Scientist: The target is the putative galactose-6-phosphate isomerase subunit LacA from Selenomonadales.

Target sequence: MKVALAANDAGAELKESIQEYLTGKGYEIEDFSHEDIFTATENVVEAIQKQGITRGIVIDDYGVAPFMIAAKHHGIVCAPTYEDYTSSMTRRHNSTQIITLGAKVTAEDLSCRLAENFVKTEYDGGRHQIRIDMLNREL

Starting minibinder: SPLLQGPEEVVRIAKERLREMEESGEASVNALAGVKFLIGMGKEAKKLPFTKEEFKRAFEQLVANHPEFPEDFVELMRELIS

In silico complex, binder last:
């Protein structure tokens, strides 16, 4: 699975940690970072809308600006993420495409876990979808 | 329905709610973080003009992804942006 990852300067160190962590877990990362958080976020939105990427992670100082920028796009489901339940639940319920993280809000190790929970939840959701399809065929 | 006073009023009310949550000591860390995030949204909206619909849409996404928000706070905010 390929993951779109982006940060501005404020999120750059955290982005590097997340990229290393997810790459070590076998995920492929495409980096859309830009000094301007608006451009970084728009690059990720475009990757999801036009390039067949299903997961985006955008990082700045607080995670607020990228959330608001992404939320302006009709059909984009974006969530700010602070804790394990939110990162997993948002994907299961809302098919969330983008999460945002704040480098000044969430510690490195928790941020890496939140990122993994987000991308991993779609992987597990595929098994749930297969089970639902099997039940529907029998009916 | 009339346009709410916009991001300034949202920030003011959210800050009052945050203070109450902190003083009570009963709010979870995640609920506190969620309310702080909403305050940040109001501040960011001053930099980039958001329509009522755009702000409402962002708020609805925030609420959908943060079930730990106190229900009375969510109802108050919903009224302010409707």
């Amino acid at each position: 699975m390929k993951v779109a990852l982006a940060a501005n300067d404020a999120g750059a160190e955290l982005k590097e940690s997340i990229q290393e962590y997810l790459t070590g877990k076998g995920y492929e990362i495409e980096d859309f970072s830009h000094e301007d958080i608006f451009t970084a976020t728009e690059n990720v939105v475009e990757a999801i809308q036009k390039q067949g990427i299903t997961r985006g992670i955008v990082i700045d100082d607080y995670g607020v600006a990228p959330f608001m920028i992404a939320a302006k796009h009709h059909g984009i489901v974006c969530a700010p993420t602070y804790e394990d339940y939110t990162s997993s639940m948002t994907r299961r319920h809302n098919s969330t495409q983008i999460i945002t993280l704040g480098a000044k809000v969430t510690a490195e190790d928790l941020s890496c876990r939140l990122a993994e929970n987000f991308v991993k939840t779609e992987y597990d959701g595929g098994r749930h979808q297969i089970r639902i399809d099997m039940l529907n065929r029998e009916l | 329905s009339p346009l709410l006073q916009g991001p300034e009023e949202v920030v003011r009310i959210a800050k009052e709610r945050l203070r109450e949550m902190e003083e009570s000591g009963e709010a979870s860390v995640n609920a506190l973080a969620g309310v702080k995030f909403l305050i940040g949204m109001g501040k960011e909206a001053k930099k980039l003009p958001f329509t009522k619909e755009e702000f409402k849409r962002a708020f609805e996404q925030l609420v959908a992804n943060h079930p730990e928000f106190p229900e009375d706070f969510v109802e108050l905010m919903r009224e302010l942006i409707s």

Colleague: All structures and effects on binding here are a prediction model's estimates, presumably reasonable but not measured.

Scientist: The first round changes the binder with Met41→Arg and Ala64→Thr. What happens?

Colleague: Met41, in helix 2, rests against target Val64 and Met68, while the binder's Ala64, in helix 3, has no steady partner. The calculation strongly disfavors the pair and finds no reliable binding position. Putting a charge against a hydrophobic patch is a plausible cause, though the two mutations aren't separated.

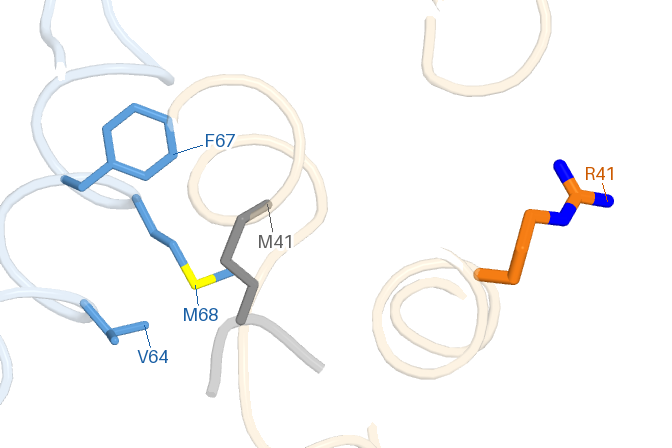
Met41→Arg overlaid on the earlier pose near target Val64, Phe67 and Met68, with the old side chain gray, the new one orange and target residues blue. In every panel, a dashed line is a polar contact in that particular model; some don't hold up in repeat predictions, and the text doesn't count them.

Scientist: Back on the starting design, what about Ala33→Ile with Phe50→Val?

Colleague: Ala33, in helix 2, makes no consistent contact, and the loop residue Phe50 lies against target Met68 and Lys72. Computed binding goes down sharply, leaving the placement uncertain. Valine may be too short to reach those partners, or isoleucine may crowd the interface.

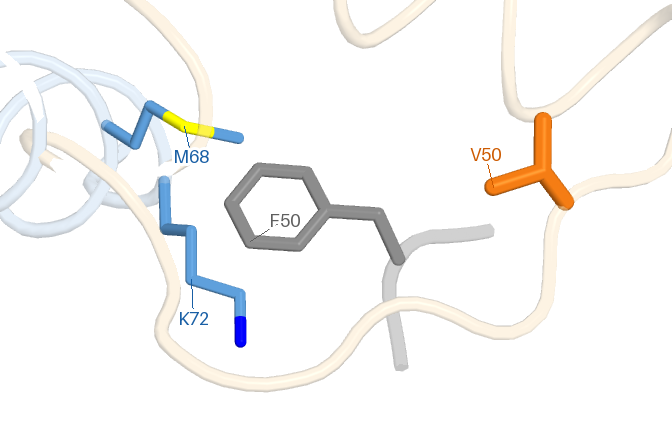
Phe50→Val overlaid on the earlier pose beside target Met68 and Lys72.

Scientist: And Gly40→Ile with His66→Gly?

Colleague: Gly40, in helix 2, grazes target Val64, and His66, in a loop, hydrogen-bonds to the backbone of target Pro80. This ranks far worse, with no dependable complex. Isoleucine adds bulk where space may be tight, while glycine removes a bonding side chain, so either could be responsible.

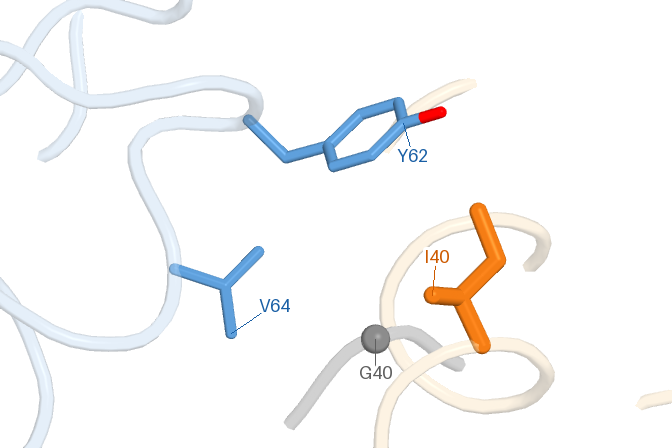
Gly40→Ile overlaid on the earlier pose near target Tyr62 and Val64.

Scientist: What does Phe37→Ala do by itself?

Colleague: Phe37 extends from helix 2 to target Val64, Pro80 and Tyr82. The mutation is predicted to be severely deleterious, and the binder has no convincing placement. Alanine's methyl group presumably leaves bare the hydrophobic surface that the ring covers.

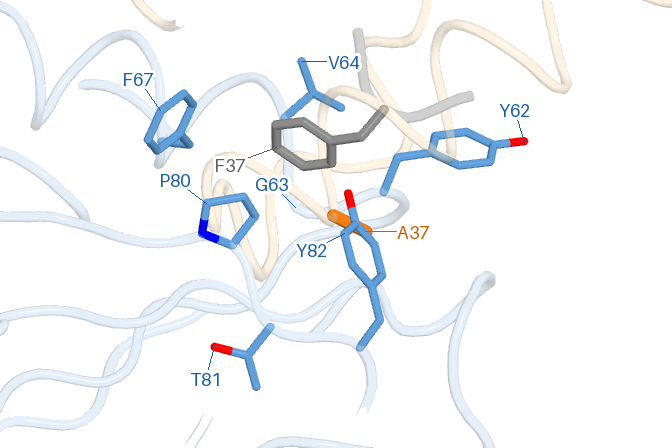
Phe37→Ala overlaid on the earlier pose among target Val64, Phe67, Pro80 and Tyr82.

Scientist: Suppose it's Phe37→Ile, together with Asn65→Glu?

Colleague: That replaces the same ring, plus a helix 3 residue that brushes target Cys78 and Ala79. The variant ranks far worse, and its pose is unreliable. Isoleucine is hydrophobic, but its branched shape may be a poor substitute for a flat ring. The new charge could also contribute.

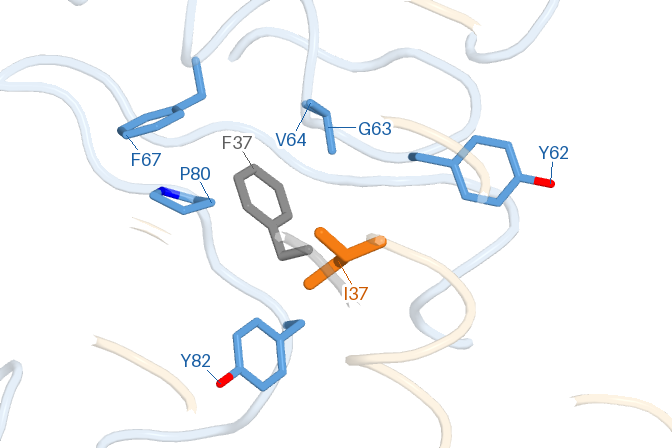
Phe37→Ile with target Val64, Phe67, Pro80 and Tyr82.

Scientist: How does Glu44→Ile fare?

Colleague: Glu44, in helix 2, lies along target Val64, Ala65 and Met68. The swap is expected to hurt badly, and no clear binding mode emerges. A nonpolar neighborhood need not suit every nonpolar residue: glutamate's flexible, unbranched stem may fit where isoleucine cannot.

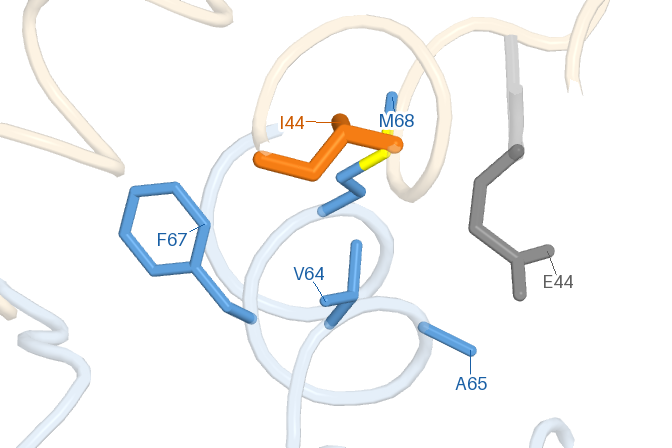
Glu44→Ile overlaid on the earlier pose by target Val64, Ala65 and Met68.

Scientist: What comes of Phe50→Ala with Asn65→Ser?

Colleague: Phe50 leans on target Met68 and Lys72, whereas Asn65 only skims target Cys78 and Ala79. Shrinking both is heavily disfavored by the calculation, which cannot place the binder with any certainty. As with valine, a short side chain at position 50 may leave the loop unanchored, but each of those rounds includes a second mutation.

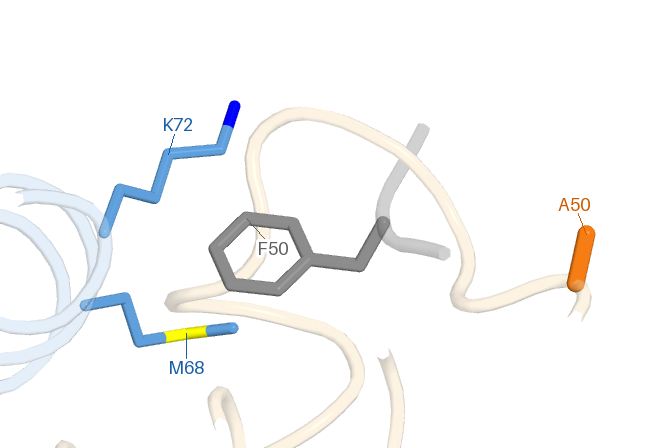
Phe50→Ala overlaid on the earlier pose next to target Met68 and Lys72.

Scientist: And Glu44→Asp?

Colleague: This keeps the charge of Glu44, which touches target Val64, Ala65 and Met68, but shortens the side chain by one carbon. Computed binding falls steeply, without a trustworthy pose. Together, the isoleucine and aspartate results suggest that glutamate's reach and shape matter, and that charge alone is insufficient.

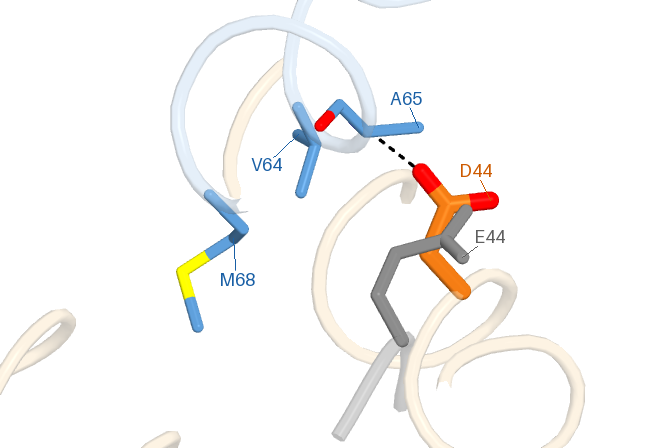
Glu44→Asp with target Val64, Ala65 and Met68.

Scientist: How about Gln61→Val with His66→Trp?

Colleague: Both original residues hydrogen-bond to the target's backbone, Gln61 from helix 3 to Ile76, and His66 to Pro80. The variant ranks worse, so the starting sequence remains the working design. In a shifted pose, Val61 meets target Phe67 and Trp66 meets target Tyr82, while binder Leu48 takes over from Glu44 against target Ala65. The new packing apparently doesn't repay the lost hydrogen bonds.

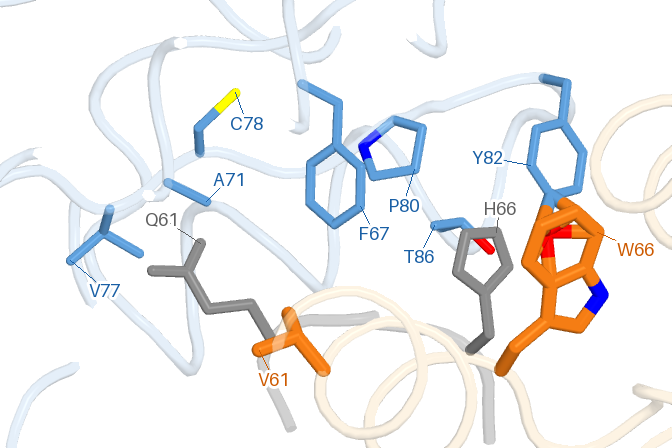
Gln61→Val and His66→Trp with target Phe67, Cys78, Pro80 and Tyr82.

Scientist: What happens with Asn30→Trp and Ala33→Gly?

Colleague: Both sit in helix 2, and neither has a lasting contact with the target. Computed binding goes up, and this becomes the working design. The binder repositions, with Trp30 against target Tyr82 and Gly33 just grazing it. His66 now hydrogen-bonds to that tyrosine, although binder Leu62 leaves target Pro80. The indole may supply useful aromatic packing, or glycine may let the helix approach more closely.

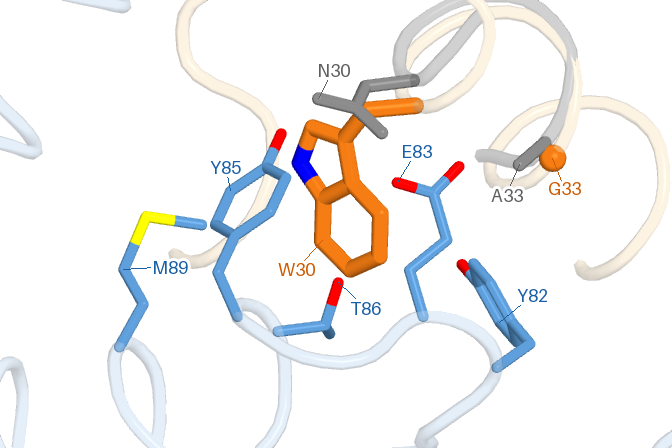
Asn30→Trp and Ala33→Gly near target Tyr82, Glu83 and Tyr85, with the old binder overlaid on the new pose.

Scientist: On that background, what do Met41→Leu and Ala45→Ile do?

Colleague: Met41 now spans target Val64, Phe67 and Met68, and Ala45, one turn along helix 2, lightly touches Met68. The pair is predicted to be strongly deleterious. The pose moves, Leu41 keeps only Val64, and Ile45 finds no regular partner. Binder Glu44 also loses Met68 and ends up near the like charge of target Asp61. Leucine may lack methionine's reach, or the extra bulk at 45 may displace the helix.

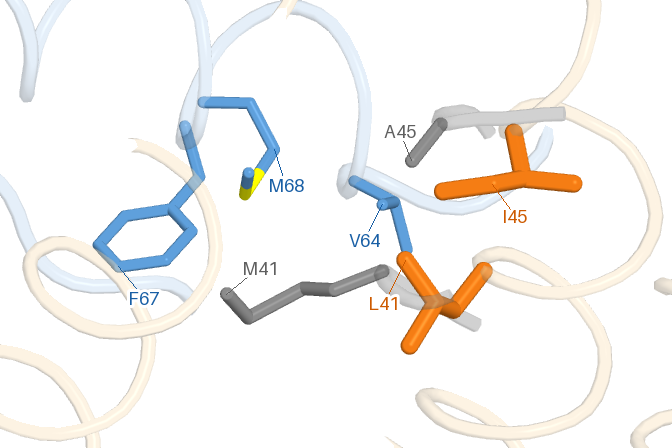
Met41→Leu and Ala45→Ile with target Val64, Phe67 and Met68.

Scientist: And Phe37→Tyr with Gln61→Phe?

Colleague: In the working design, Phe37 nestles among target Gly63, Val64, Phe67, Pro80 and Tyr82. Gln61 touches target Phe67 and hydrogen-bonds to the backbone of target Ile76 and Cys78. This ranks far worse, and the binding position is unresolved. The pocket may have no room for a hydroxyl, and a phenylalanine side chain cannot make glutamine's hydrogen bonds. Either could explain it.

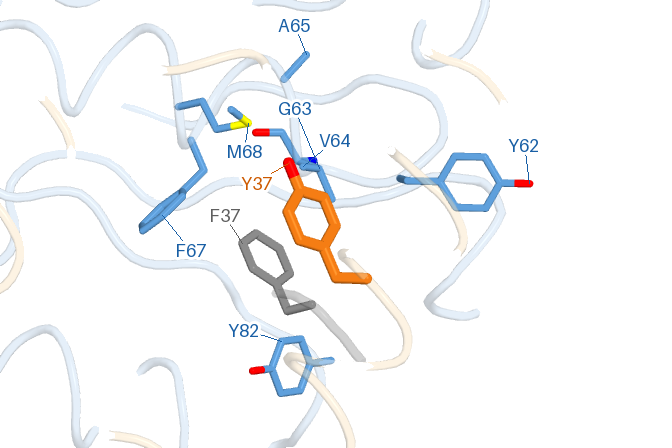
Phe37→Tyr overlaid on the earlier pose among target Gly63, Val64, Phe67 and Tyr82.

Scientist: What about Trp30→Gln with Phe37→Thr?

Colleague: Trp30 rests on target Tyr82, which also borders Phe37's pocket. Replacing both rings is expected to hurt greatly, and no credible pose results. Threonine is probably too small for the pocket, in line with the alanine result, so this says little about position 30.

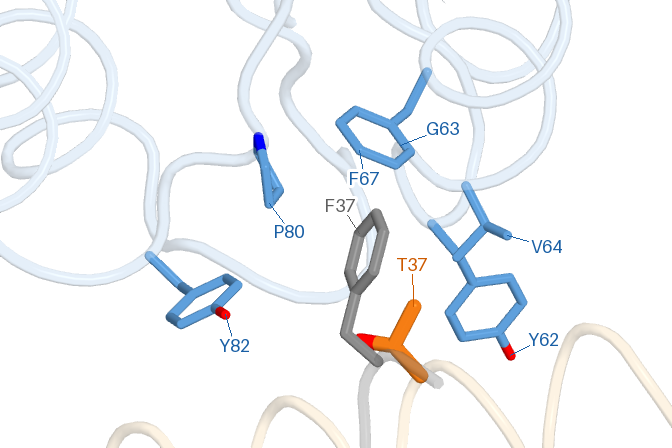
Phe37→Thr overlaid on the earlier pose near target Val64, Phe67, Pro80 and Tyr82.

Scientist: How does Phe37→Ser do alongside Met41→Leu?

Colleague: These helix 2 neighbors share target Val64 and Phe67, with Phe37 reaching to Pro80 and Tyr82, and Met41 to Met68. The calculation strongly disfavors the change. The binder slides, putting Ser37 by target Val64 and Ala65, and Leu41 by target Ala65, Met68 and Ile69, while Glu44 loses its packing. The original pair seems to hold the helix in register.

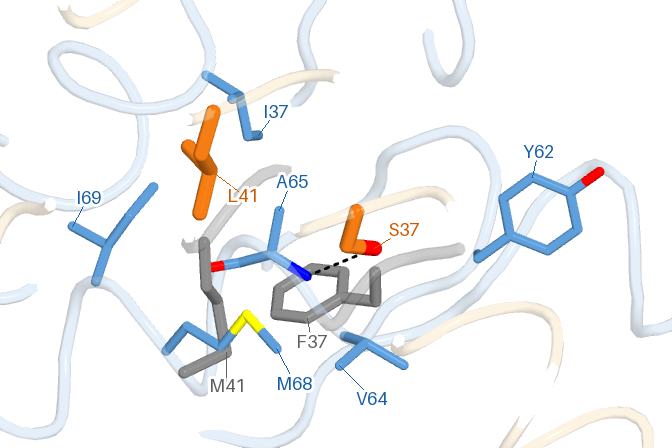
Phe37→Ser and Met41→Leu near target Val64, Ala65, Met68 and Ile69, with the old binder overlaid on the new pose.

Scientist: And His66→Phe alone?

Colleague: His66 currently hydrogen-bonds from its loop to target Tyr82. The mutation is predicted to be beneficial and joins the working design. Phe66 settles against target Pro80 and Tyr85. Elsewhere, Trp30 moves from target Tyr82 to Ser87, binder Arg57 reaches target His74, and Gln61 adds target Ala71. A nonpolar ring seems to suit this surface better than histidine's hydrogen bond. The earlier tryptophan may have been too large, or its effect masked by the loss of Gln61.

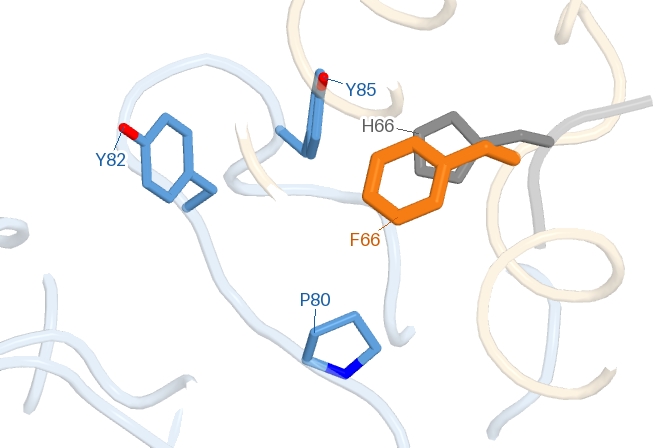
His66→Phe with target Pro80, Tyr82 and Tyr85.

Scientist: What do Val29→Pro and Gly33→Ala give?

Colleague: In helix 2, Val29 contacts target Asp84, and Gly33 brushes target Tyr82 and Tyr85. The pair is predicted to be about neutral and isn't carried forward. Pro29 has no steady partner, Ala33 grazes Tyr82, and some packing elsewhere drops away. Unless the two effects cancel, position 33 tolerates either small residue.

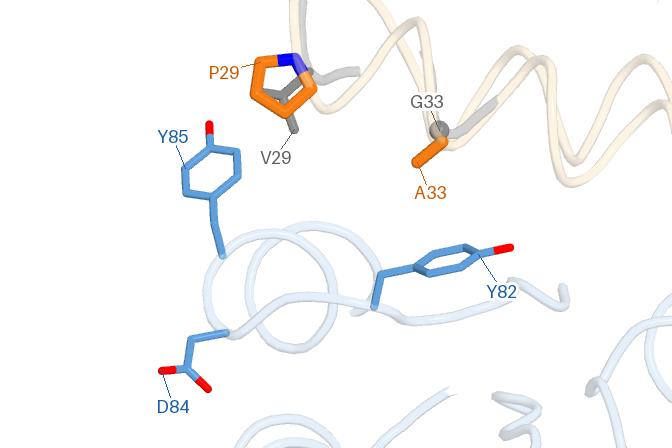
Val29→Pro and Gly33→Ala with target Tyr82, Asp84 and Tyr85.

Scientist: How about Trp30→Asn with Phe50→Met?

Colleague: Trp30 now lies against target Ser87, Ser88 and Arg91, and Phe50 against target Met68 and Ile69. This ranks better, and both mutations are kept. The pose shifts, leaving Asn30 in slight contact with target Tyr82, Glu83 and Thr86, and Met50 on target Met68 and Lys72. In the binder's loop, Leu48 gains target Phe38, and the Pro49 backbone hydrogen-bonds to Lys72, though Gln61 and Asn65 give up some contacts. Methionine may offer the reach that valine and alanine lack, with enough flexibility for the loop to settle, but its share can't be separated from that of position 30.

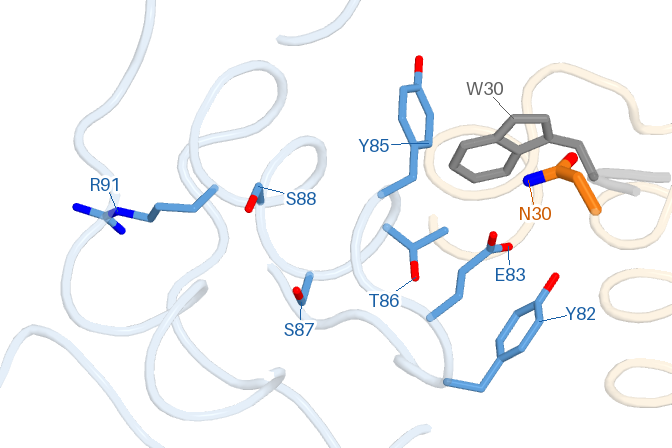
Trp30→Asn with target Tyr82, Glu83, Thr86, Ser87, Ser88 and Arg91.

Scientist: Which design ranks best overall?

Colleague: That one, which differs from the start by Ala33→Gly, Phe50→Met and His66→Phe. It ranks far better than the starting design, and its interface is predicted with confidence.

Final minibinder: SPLLQGPEEVVRIAKERLREMEESGEASVNALGGVKFLIGMGKEAKKLPMTKEEFKRAFEQLVANFPEFPEDFVELMRELIS

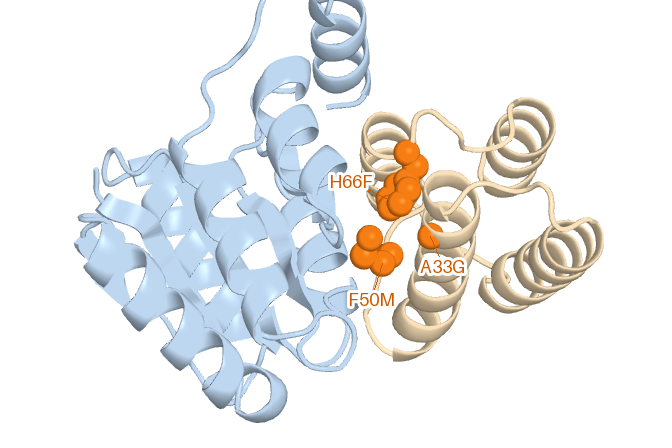
The whole final complex, with the target pale blue, the binder pale orange and side chains that differ from the start as orange spheres.

Scientist: So what does this target want from a binder?

Colleague: The predictions favor close coverage of the hydrophobic surface formed by target Val64, Phe67, Met68 and Pro80. Binder helix 2 provides it with a phenyl ring at 37 and long, flexible side chains at Met41 and Glu44. Single mutations support Phe37 and Glu44, while the case for Met41 rests on paired ones.

On either side, they favor phenylalanine at 66, against target Pro80 and Tyr82 in the final model, and a long nonpolar residue such as methionine at 50, against target Met68 and Lys72. Helix 3 adds polar contacts: Gln61 bonds to the backbone of target Ile76 and Cys78, and Asn65 to target Thr90 and Asn94. Binder Glu54 forms a salt bridge with target Lys72 and Arg57 bonds to the backbone there, though neither is varied in these rounds.

The calculations argue against shrinking Phe37 and against shortening or branching Glu44. More tentatively, because the mutations come in pairs, they disfavor arginine or leucine at 41, small residues at 50, nonpolar replacements for Gln61, and isoleucine in place of the small residues at 33, 40 and 45.